# Minibinder mutations against a DUF2922 domain-containing protein

The target is a DUF2922 domain-containing protein from Loigolactobacillus.

Target sequence: MNKYYQISFYFNGGVRASYHQQYDSVELAQQAINAAFTKKELLQIDGSVINTGKALGYAVTPANTVTPDQTVIWDML

Starting binder sequence: SIEKLLRIAKKLIKEVEKVVGKAKNIEIKVNKERQLVLVIMKDVYVDVSKLDWDVLKKYNVILFPEDGDFNILVPEDNND

Predicted structure:
């Protein structure tokens, strides 16, 4: 079973940037994303760049599908 | 302020143009309600790994391709 997680970063203006990434467990996903967020890293996801150092926060949720799409999607909440 | 976001957007356009050359068609959209600026560089492909990441990390920015265009989204800074 593929273990994909939806990763979201939230920004001012109600902006959310989200993408999918594979991890062995939700705990490992949370640890990796928390590390990037805490270190204020620029993340390159395919052709996109997310400045996590300027994000308000993040969320990691299990993905319900076996979708390999790692393209960043953004929307306004 | 929107004026500050527009200055950042223009600087980031120049950073992209250092990699891809002068863009032929650039749209700049302002959303005053949400305090953000969206730049759409029409028909531009950017290899983002070639951008100056030391510059990018200074700004609240999301860079992403969309439908053959390259977008620079500049939300208001949440520092301070």
């Amino acid at each position: 079973m593929n273990k994909y997680y939806q990763i979201s970063f939230y920004f001012n203006g109600g902006v959310r940037a989200s993408y999918h990434q594979q991890y062995d467990s939700v705990e490992l996903a949370q640890q990796a994303i928390n590390a990037a967020f805490t270190k204020k890293e620029l993340l390159q996801i395919d052709g996109s760049v997310i400045n996590t150092g300027k994000a308000l926060g993040y969320a990691v949720t299990p993905a319900n599908t076996v979708t390999p799409d790692q393209t960043v999607i953004w929307d306004m909440l | 302020s929107i004026e500050k976001l527009l200055r950042i957007a223009k600087k980031l356009i120049k950073e992209v143009e250092k990699v891809v050359g002068k863009a032929k068609n650039i749209e700049i959209k302002v959303n005053k309600e949400r305090q953000l600026v969206l730049v759409i560089m029409k028909d531009v492909y950017v290899d983002v790994s070639k951008l100056d990441w030391d510059v990018l990390k200074k700004y609240n920015v999301i860079l992403f391709p969309e439908d053959g265009d390259f977008n620079i989204l500049v939300p208001e800074d949440n520092n301070d």

All structures and binding effects here are predictions rather than measurements, and they may be mistaken.

## Round 1: Pro75Ile, Glu76Arg

Binder Pro75, in strand 4, only grazes target Phe11 and Asn12, while Glu76 in the following loop hydrogen-bonds to that asparagine through its backbone.

The double mutant ranks far higher than the start and is carried forward. Ile75 packs against target Phe11, Asn12 and Val15, and binder Leu36 also reaches that valine. Binder positions 76 and 77 lose their backbone bonds to target Asn12. Covering a nonpolar patch with isoleucine probably outweighs this loss, although neither mutation is tested alone.

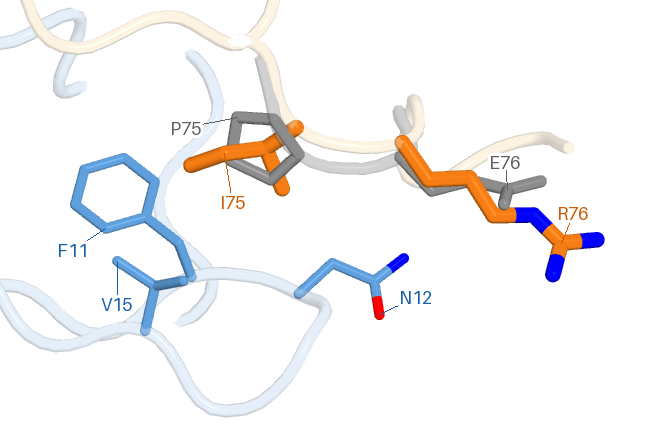
Pro75Ile and Glu76Arg, with old side chains in gray, new ones in orange, and target Phe11, Asn12 and Val15 in blue. These views use one predicted model apiece and draw its polar contacts as dashes; the text goes by what most predictions agree on, which may be fewer bonds.

## Round 2: Asn60Asp, Val61Leu, Pro65Asn, Arg76Leu

Binder Asn60 lies against target Lys54, and Val61 pairs its backbone with target Asn51. Binder Pro65 rests on target Gly47 and Ser48, and Arg76 brushes target Asn12.

This variant scores far below the best design so far, and no reliable complex is predicted. Losing proline's rigid, nonpolar ring may loosen strand 3, but any of the mutations could be responsible.

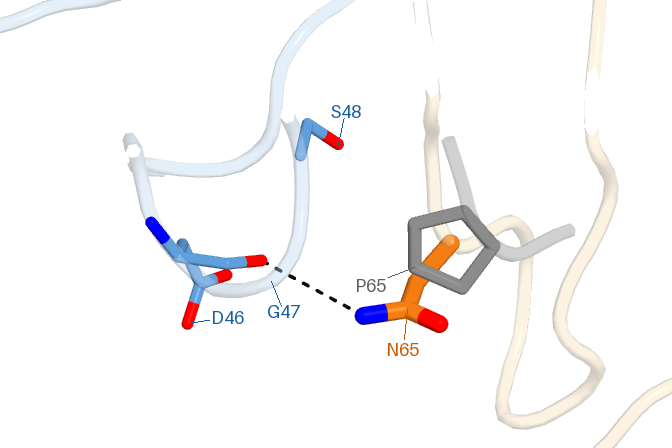
Pro65Asn beside target Asp46, Gly47 and Ser48.

## Round 3: Val48Asp, Val61Thr, Ile75His

Three nonpolar binder residues become polar. Val48 sits against target Gln44, Gly47 and Val49, Val61 bonds to the backbone of target Asn51, and Ile75 covers target Phe11, Asn12 and Val15.

The combination is predicted to be strongly deleterious, leaving the binder's placement uncertain. A likely reason is the cost of stripping water from aspartate and histidine at sites that previously held hydrocarbon.

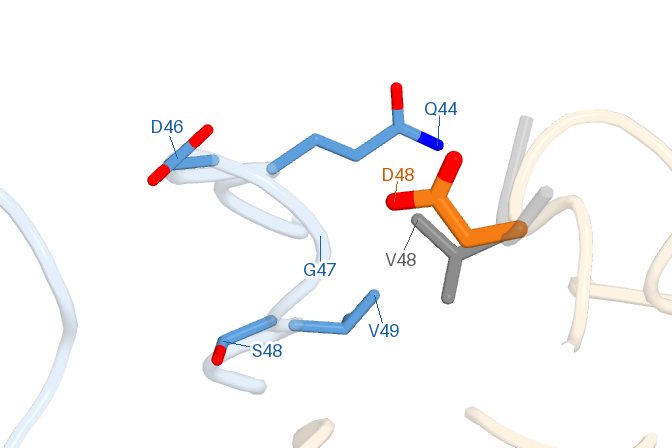
Val48Asp with target Gln44, Gly47, Val49 and their neighbors.

## Round 4: Asn60Glu, Ile62Leu, Asn78Trp

Binder Asn60 contacts target Lys54, and Ile62 contacts target Phe11. Binder Asn78 hydrogen-bonds to the backbone of target Lys54 and leans on target Leu56.

The mutant ranks lower. Glu60 adds packing with target Phe11 and hydrogen bonds to target Asn12, and Leu62 extends to target Ala17 and Ile50. Trp78, however, gives up the asparagine's partners for target Asn12, and binder Pro65 leaves target Ser48. The added contacts may not repay these losses and the cost of partly burying a carboxylate.

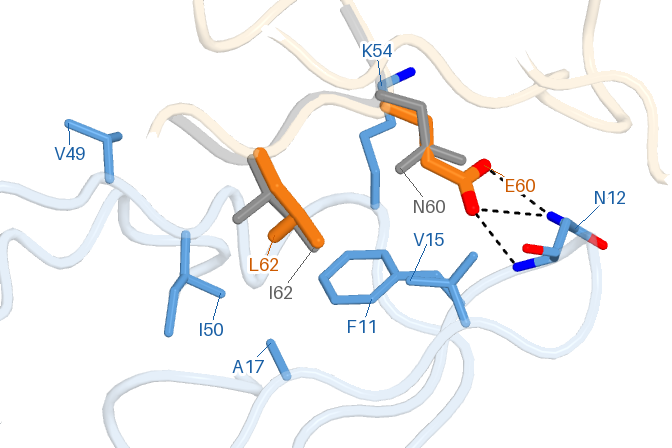
Ile62Leu and Asn60Glu among target Phe11, Asn12, Ala17, Ile50 and Lys54.

## Round 5: Val48Ala, Asn78His

Both mutations fall in binder loops: Val48 meets target Gln44, Gly47 and Val49, and Asn78 meets target Lys54 and Leu56.

The pair scores far below the best design so far. Ala48 hardly reaches valine's partners. His78 touches target Asn12 and Leu56 but lacks the bond to target Lys54, while binder Arg76 gains a backbone bond to target Asn12. Together with round 3, this suggests that position 48 needs nonpolar bulk, though neither round isolates it.

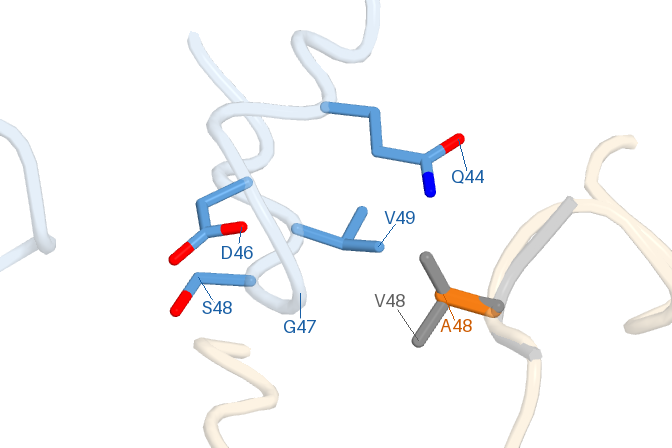
Val48Ala near target Gln44, Gly47 and Val49.

## Round 6: Trp53Tyr, Ile75Met

Binder Trp53, in helix 2, lies on target Leu42 and Gln44. Ile75 contacts target Phe11, Asn12 and Val15.

Together the mutations are predicted to be about neutral, and they are not kept. Tyr53 packs against target Leu42 and Val49 and hydrogen-bonds to target Gln44. Met75 still covers target Phe11 and Val15. Preserving aromatic character at one site and hydrophobic character at the other probably explains the tolerance.

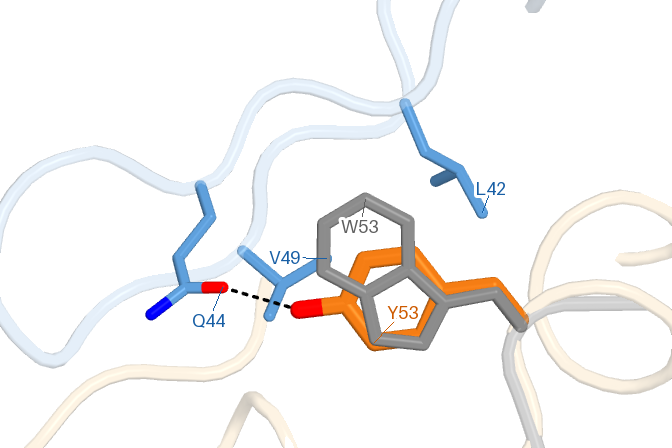
Trp53Tyr with target Leu42, Gln44 and Val49.

## Round 7: Asn60Ala, Val61Ile, Asn78Pro

Binder Asn60 touches target Lys54, and Val61 pairs with the backbone of target Asn51. Asn78 bonds to the backbone of target Lys54 and contacts target Leu56.

This variant ranks higher and becomes the best design so far. Ala60 and Ile61 keep the existing contacts, and Pro78 rests against target Lys54 and Leu56. Binder Ile62 now reaches target Ala17, Arg76 forms a backbone bond to target Asn12, and Asp77 packs against target Lys54. Removing polar amides and stiffening the tail with proline may let this region sit more closely.

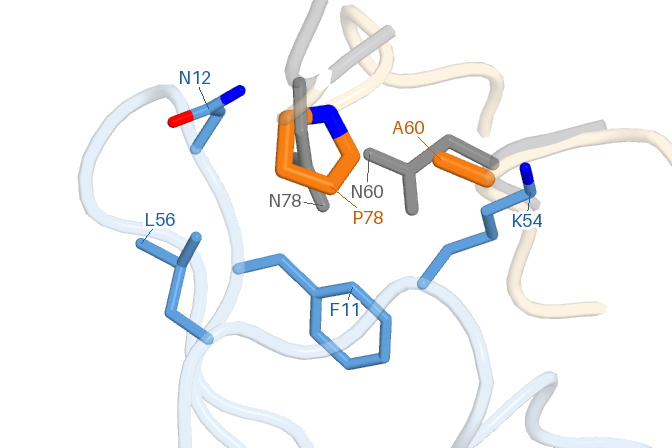
Asn78Pro and Asn60Ala near target Phe11, Asn12, Lys54 and Leu56.

## Round 8: Leu56His, Lys57Thr, Tyr59Trp, Leu73Val

The binder's Leu56 skims target Leu42 and Asn51. Binder Lys57 lies along that leucine and, like Tyr59, bonds to that asparagine through its backbone. Binder Leu73 spans target Val15 and Trp74.

The set ranks far lower and yields no dependable binding geometry. Threonine and valine are shorter than the residues they replace and may lose packing, and threonine is a poor helix former. The individual effects cannot be separated.

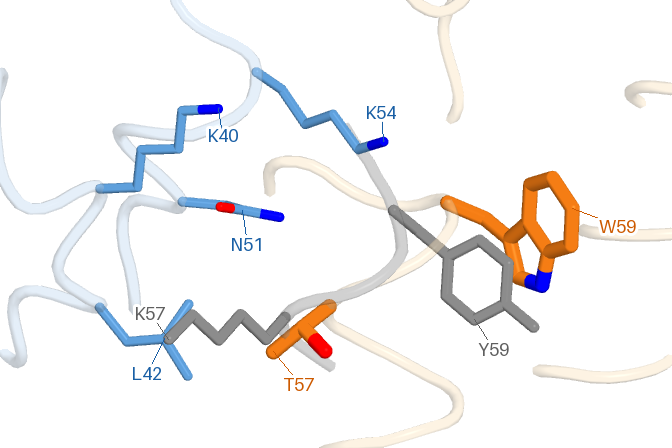
Lys57Thr and Tyr59Trp with target Lys40, Leu42, Asn51 and Lys54.

## Round 9: Leu36Phe, Tyr59Gln, Ala60Glu, Leu73Met

Binder Leu36 and Leu73 share target Val15, and Leu73 also meets target Trp74. Tyr59 makes a backbone bond to target Asn51, and Ala60 touches target Lys54.

These mutations are predicted to be strongly deleterious as a group. Phe36 adds target Met76, Glu60 adds target Phe11, and Gln59 retains the backbone bond. However, Met73 loses target Trp74, and two gains from round 7 disappear: binder Ile62 on target Ala17 and binder Asp77 on target Lys54. As in round 4, glutamate next to a nonpolar ring may contribute to the penalty.

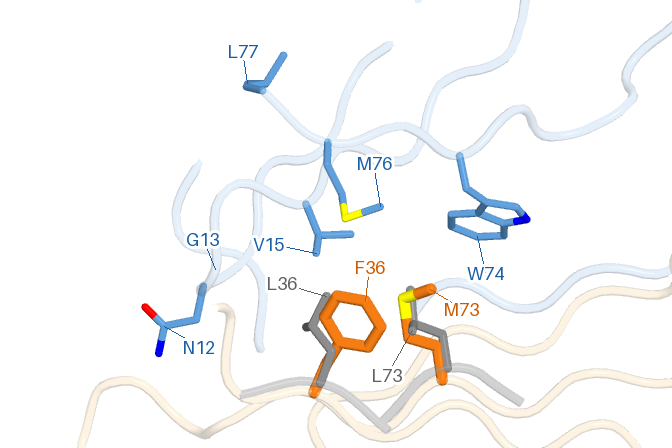
Leu36Phe and Leu73Met beside target Val15, Trp74 and Met76.

## Round 10: Leu38Phe, Lys57Arg, Phe64Trp

Target Trp74 is contacted firmly by binder Phe64 and only marginally by Leu38. Binder Lys57 packs against target Leu42 and makes a backbone bond to target Asn51.

The variant scores about level with the best design so far and is not adopted. Each new residue repeats its predecessor's contacts. Arginine offers an aliphatic stem much like lysine's, and the larger side chains near target Trp74 seem to add nothing.

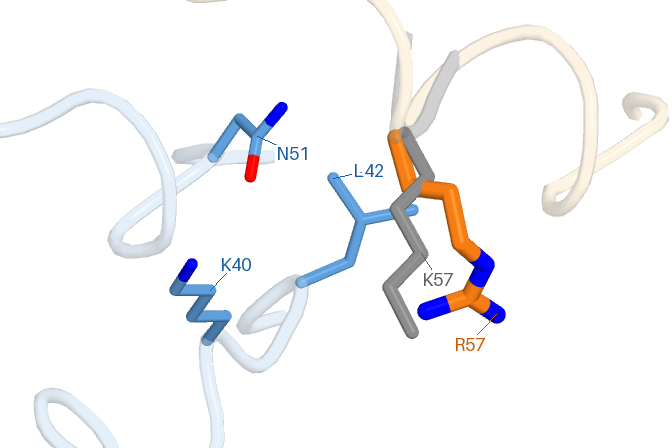
Lys57Arg alongside target Lys40, Leu42 and Asn51.

## Round 11: Tyr59Leu, Arg76Phe

Binder Tyr59 and Arg76 are loop residues whose backbones hydrogen-bond to target Asn51 and Asn12, respectively.

The double mutant ranks far lower and cannot be placed on the target with confidence. Backbone contacts alone do not explain this, since the new residues could make them too. The original side chains may help shape their loops.

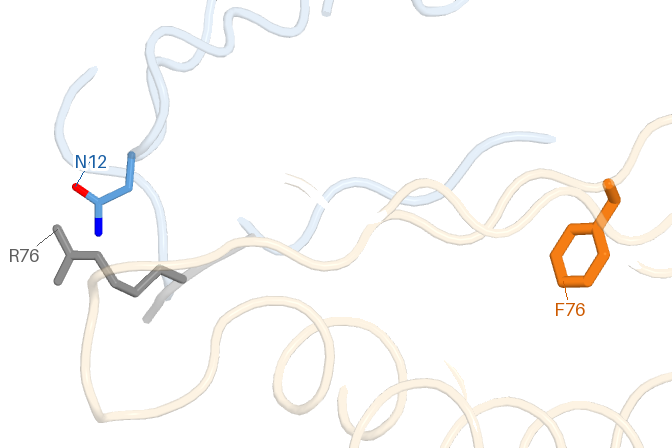
Arg76Phe near target Asn12, with the variant superposed on the earlier design's pose.

## Round 12: Lys57Arg, Ala60Val, Ile62Lys

Binder Lys57 contacts target Leu42 and Asn51, and Ala60 touches target Lys54. Ile62, in strand 3, sits on target Phe11 and Ala17.

The result scores far below the best design so far, with no trustworthy model of the complex. Lys57Arg is tolerated in round 10, which points toward the other mutations. A charged lysine at the nonpolar site of Ile62 is the likeliest cause, though Val60 may also crowd its loop.

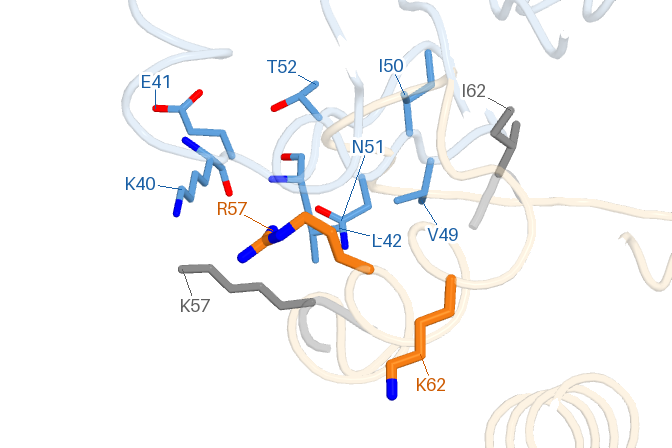
Ile62Lys and Lys57Arg overlaid on the earlier design's pose, with target Leu42, Val49, Ile50 and Asn51.

## Round 13: Asp54Glu, Ala60Asn, Arg76Ala, Pro78Asn

Binder Asp54 has no lasting target contact. Ala60 and Pro78 both touch target Lys54, Pro78 also touches target Leu56, and the Arg76 backbone bonds to target Asn12.

The predicted effect is strongly deleterious, and the binding mode is unresolved. Restoring both asparagines undoes much of round 7, which may account for part of the drop. Losing the arginine may add to it.

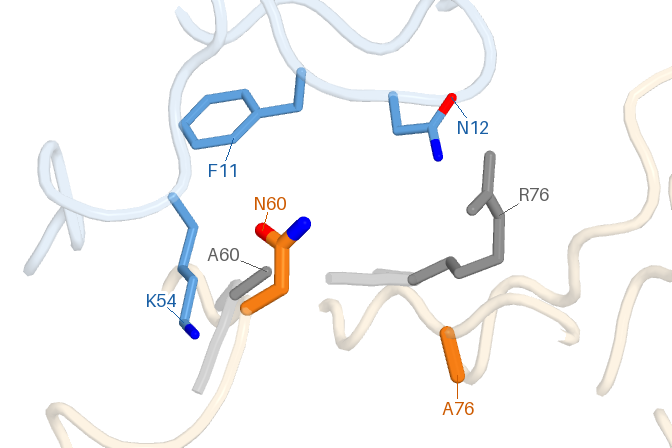
Ala60Asn and Arg76Ala with target Phe11, Asn12 and Lys54.

## Round 14: Lys58His, Tyr59Trp, Phe70Thr, Arg76Leu

Binder Lys58 grazes target Asn51 and Lys54, and Phe70 grazes target Gly47. Tyr59 and Arg76 make their backbone bonds to target Asn51 and Asn12.

This design ranks far lower. His58 gains a backbone bond to target Lys54, binder Asp80 forms a salt bridge with that lysine, and binder Ile61 reaches target Phe11. Yet Trp59, Thr70 and Leu76 hold no steady contact, and binder Leu36, Val48 and Trp53 lose target Val15, Gly47 and Gln44, respectively. Such scattered losses suggest that the whole binder shifts.

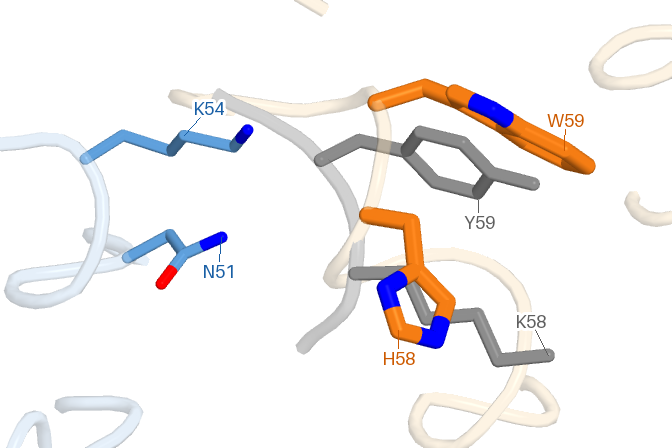
Tyr59Trp and Lys58His beside target Asn51 and Lys54.

## Round 15: Glu27Lys, Asn31Phe, Leu36Ile, Ile62Val

Binder Glu27 and Asn31, in strand 1, make no consistent target contact. Leu36 rests on target Val15, and Ile62 on target Phe11 and Ala17.

The variant scores above the best design so far, and all four mutations are carried forward. Phe31 brings strand 1 into the interface against target Trp74 and Met76. Ile36 contacts target Gly13, Val15 and Met76, and Val62 keeps isoleucine's partners. Broader hydrophobic coverage is a plausible source of the gain, although no single mutation can be credited.

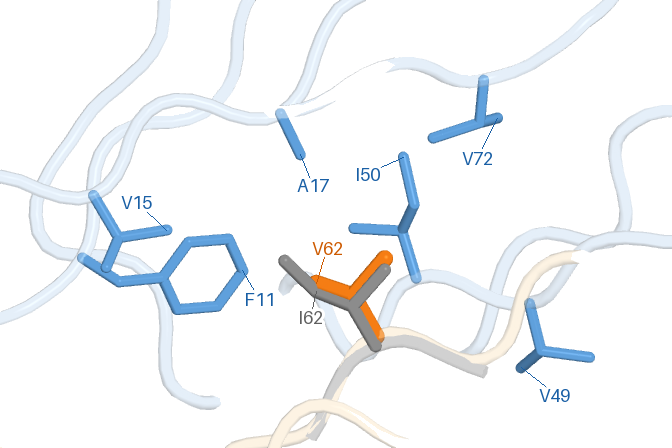
Ile62Val among target Phe11, Val15, Ala17, Val49, Ile50 and Val72.

## Round 16: Leu38Phe, Phe64Glu, Arg76Leu

Binder Phe64 packs against target Trp74, which Leu38 only just reaches. Arg76 lies against target Asn12 and bonds to it through the backbone.

The mutant ranks far lower, and no convincing complex emerges. Leu38Phe is tolerated in round 10, so the likelier causes are a carboxylate facing the target's indole ring, the loss of Arg76, or both.

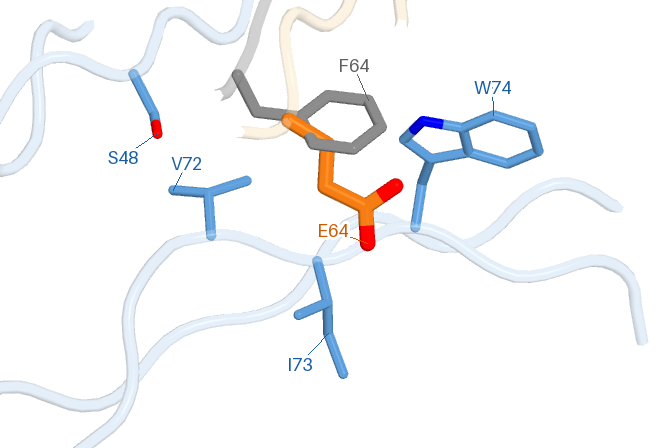
Phe64Glu with target Ser48, Val72, Ile73 and Trp74.

## The best design

The design from round 15 is the best overall. It ranks far higher than the start, and its interface is predicted with confidence. It carries Glu27Lys, Asn31Phe, Leu36Ile, Asn60Ala, Val61Ile, Ile62Val, Pro75Ile, Glu76Arg and Asn78Pro.

Final binder sequence: SIEKLLRIAKKLIKEVEKVVGKAKNIKIKVFKERQIVLVIMKDVYVDVSKLDWDVLKKYAIVLFPEDGDFNILVIRDPND

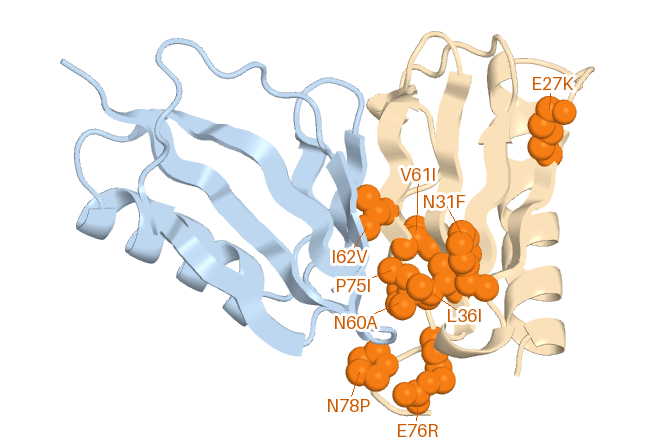
The final complex, with the target in pale blue, the binder in pale orange, and side chains that differ from the start as orange spheres.

## What this target wants from a binder

The predictions favor a paired strand surrounded by hydrophobic packing. The backbones of binder Ile61 and Leu63 bond to target Asn51 and Val49. Aliphatic residues suit binder positions 36, 62 and 75, which together cover target Phe11, Val15 and Ala17. Aromatic residues at 31 and 64, with leucine at 73, suit the surface around target Trp74 and Met76. Around target Leu42, Gln44 and Gly47, the favored binder residues are valine at 48, an aromatic at 53, lysine or arginine at 57 and proline at 65. Near target Lys54, the highest-ranked designs have alanine at 60 and proline at 78.

The predictions disfavor charge at binder positions 48, 62 and 64, acids at 60, and a smaller side chain at 48. Every variant that replaces binder Tyr59 or Arg76 ranks far lower, even though these residues contact the target largely through their backbones. Because the mutations always come in groups, each of these preferences is an inference.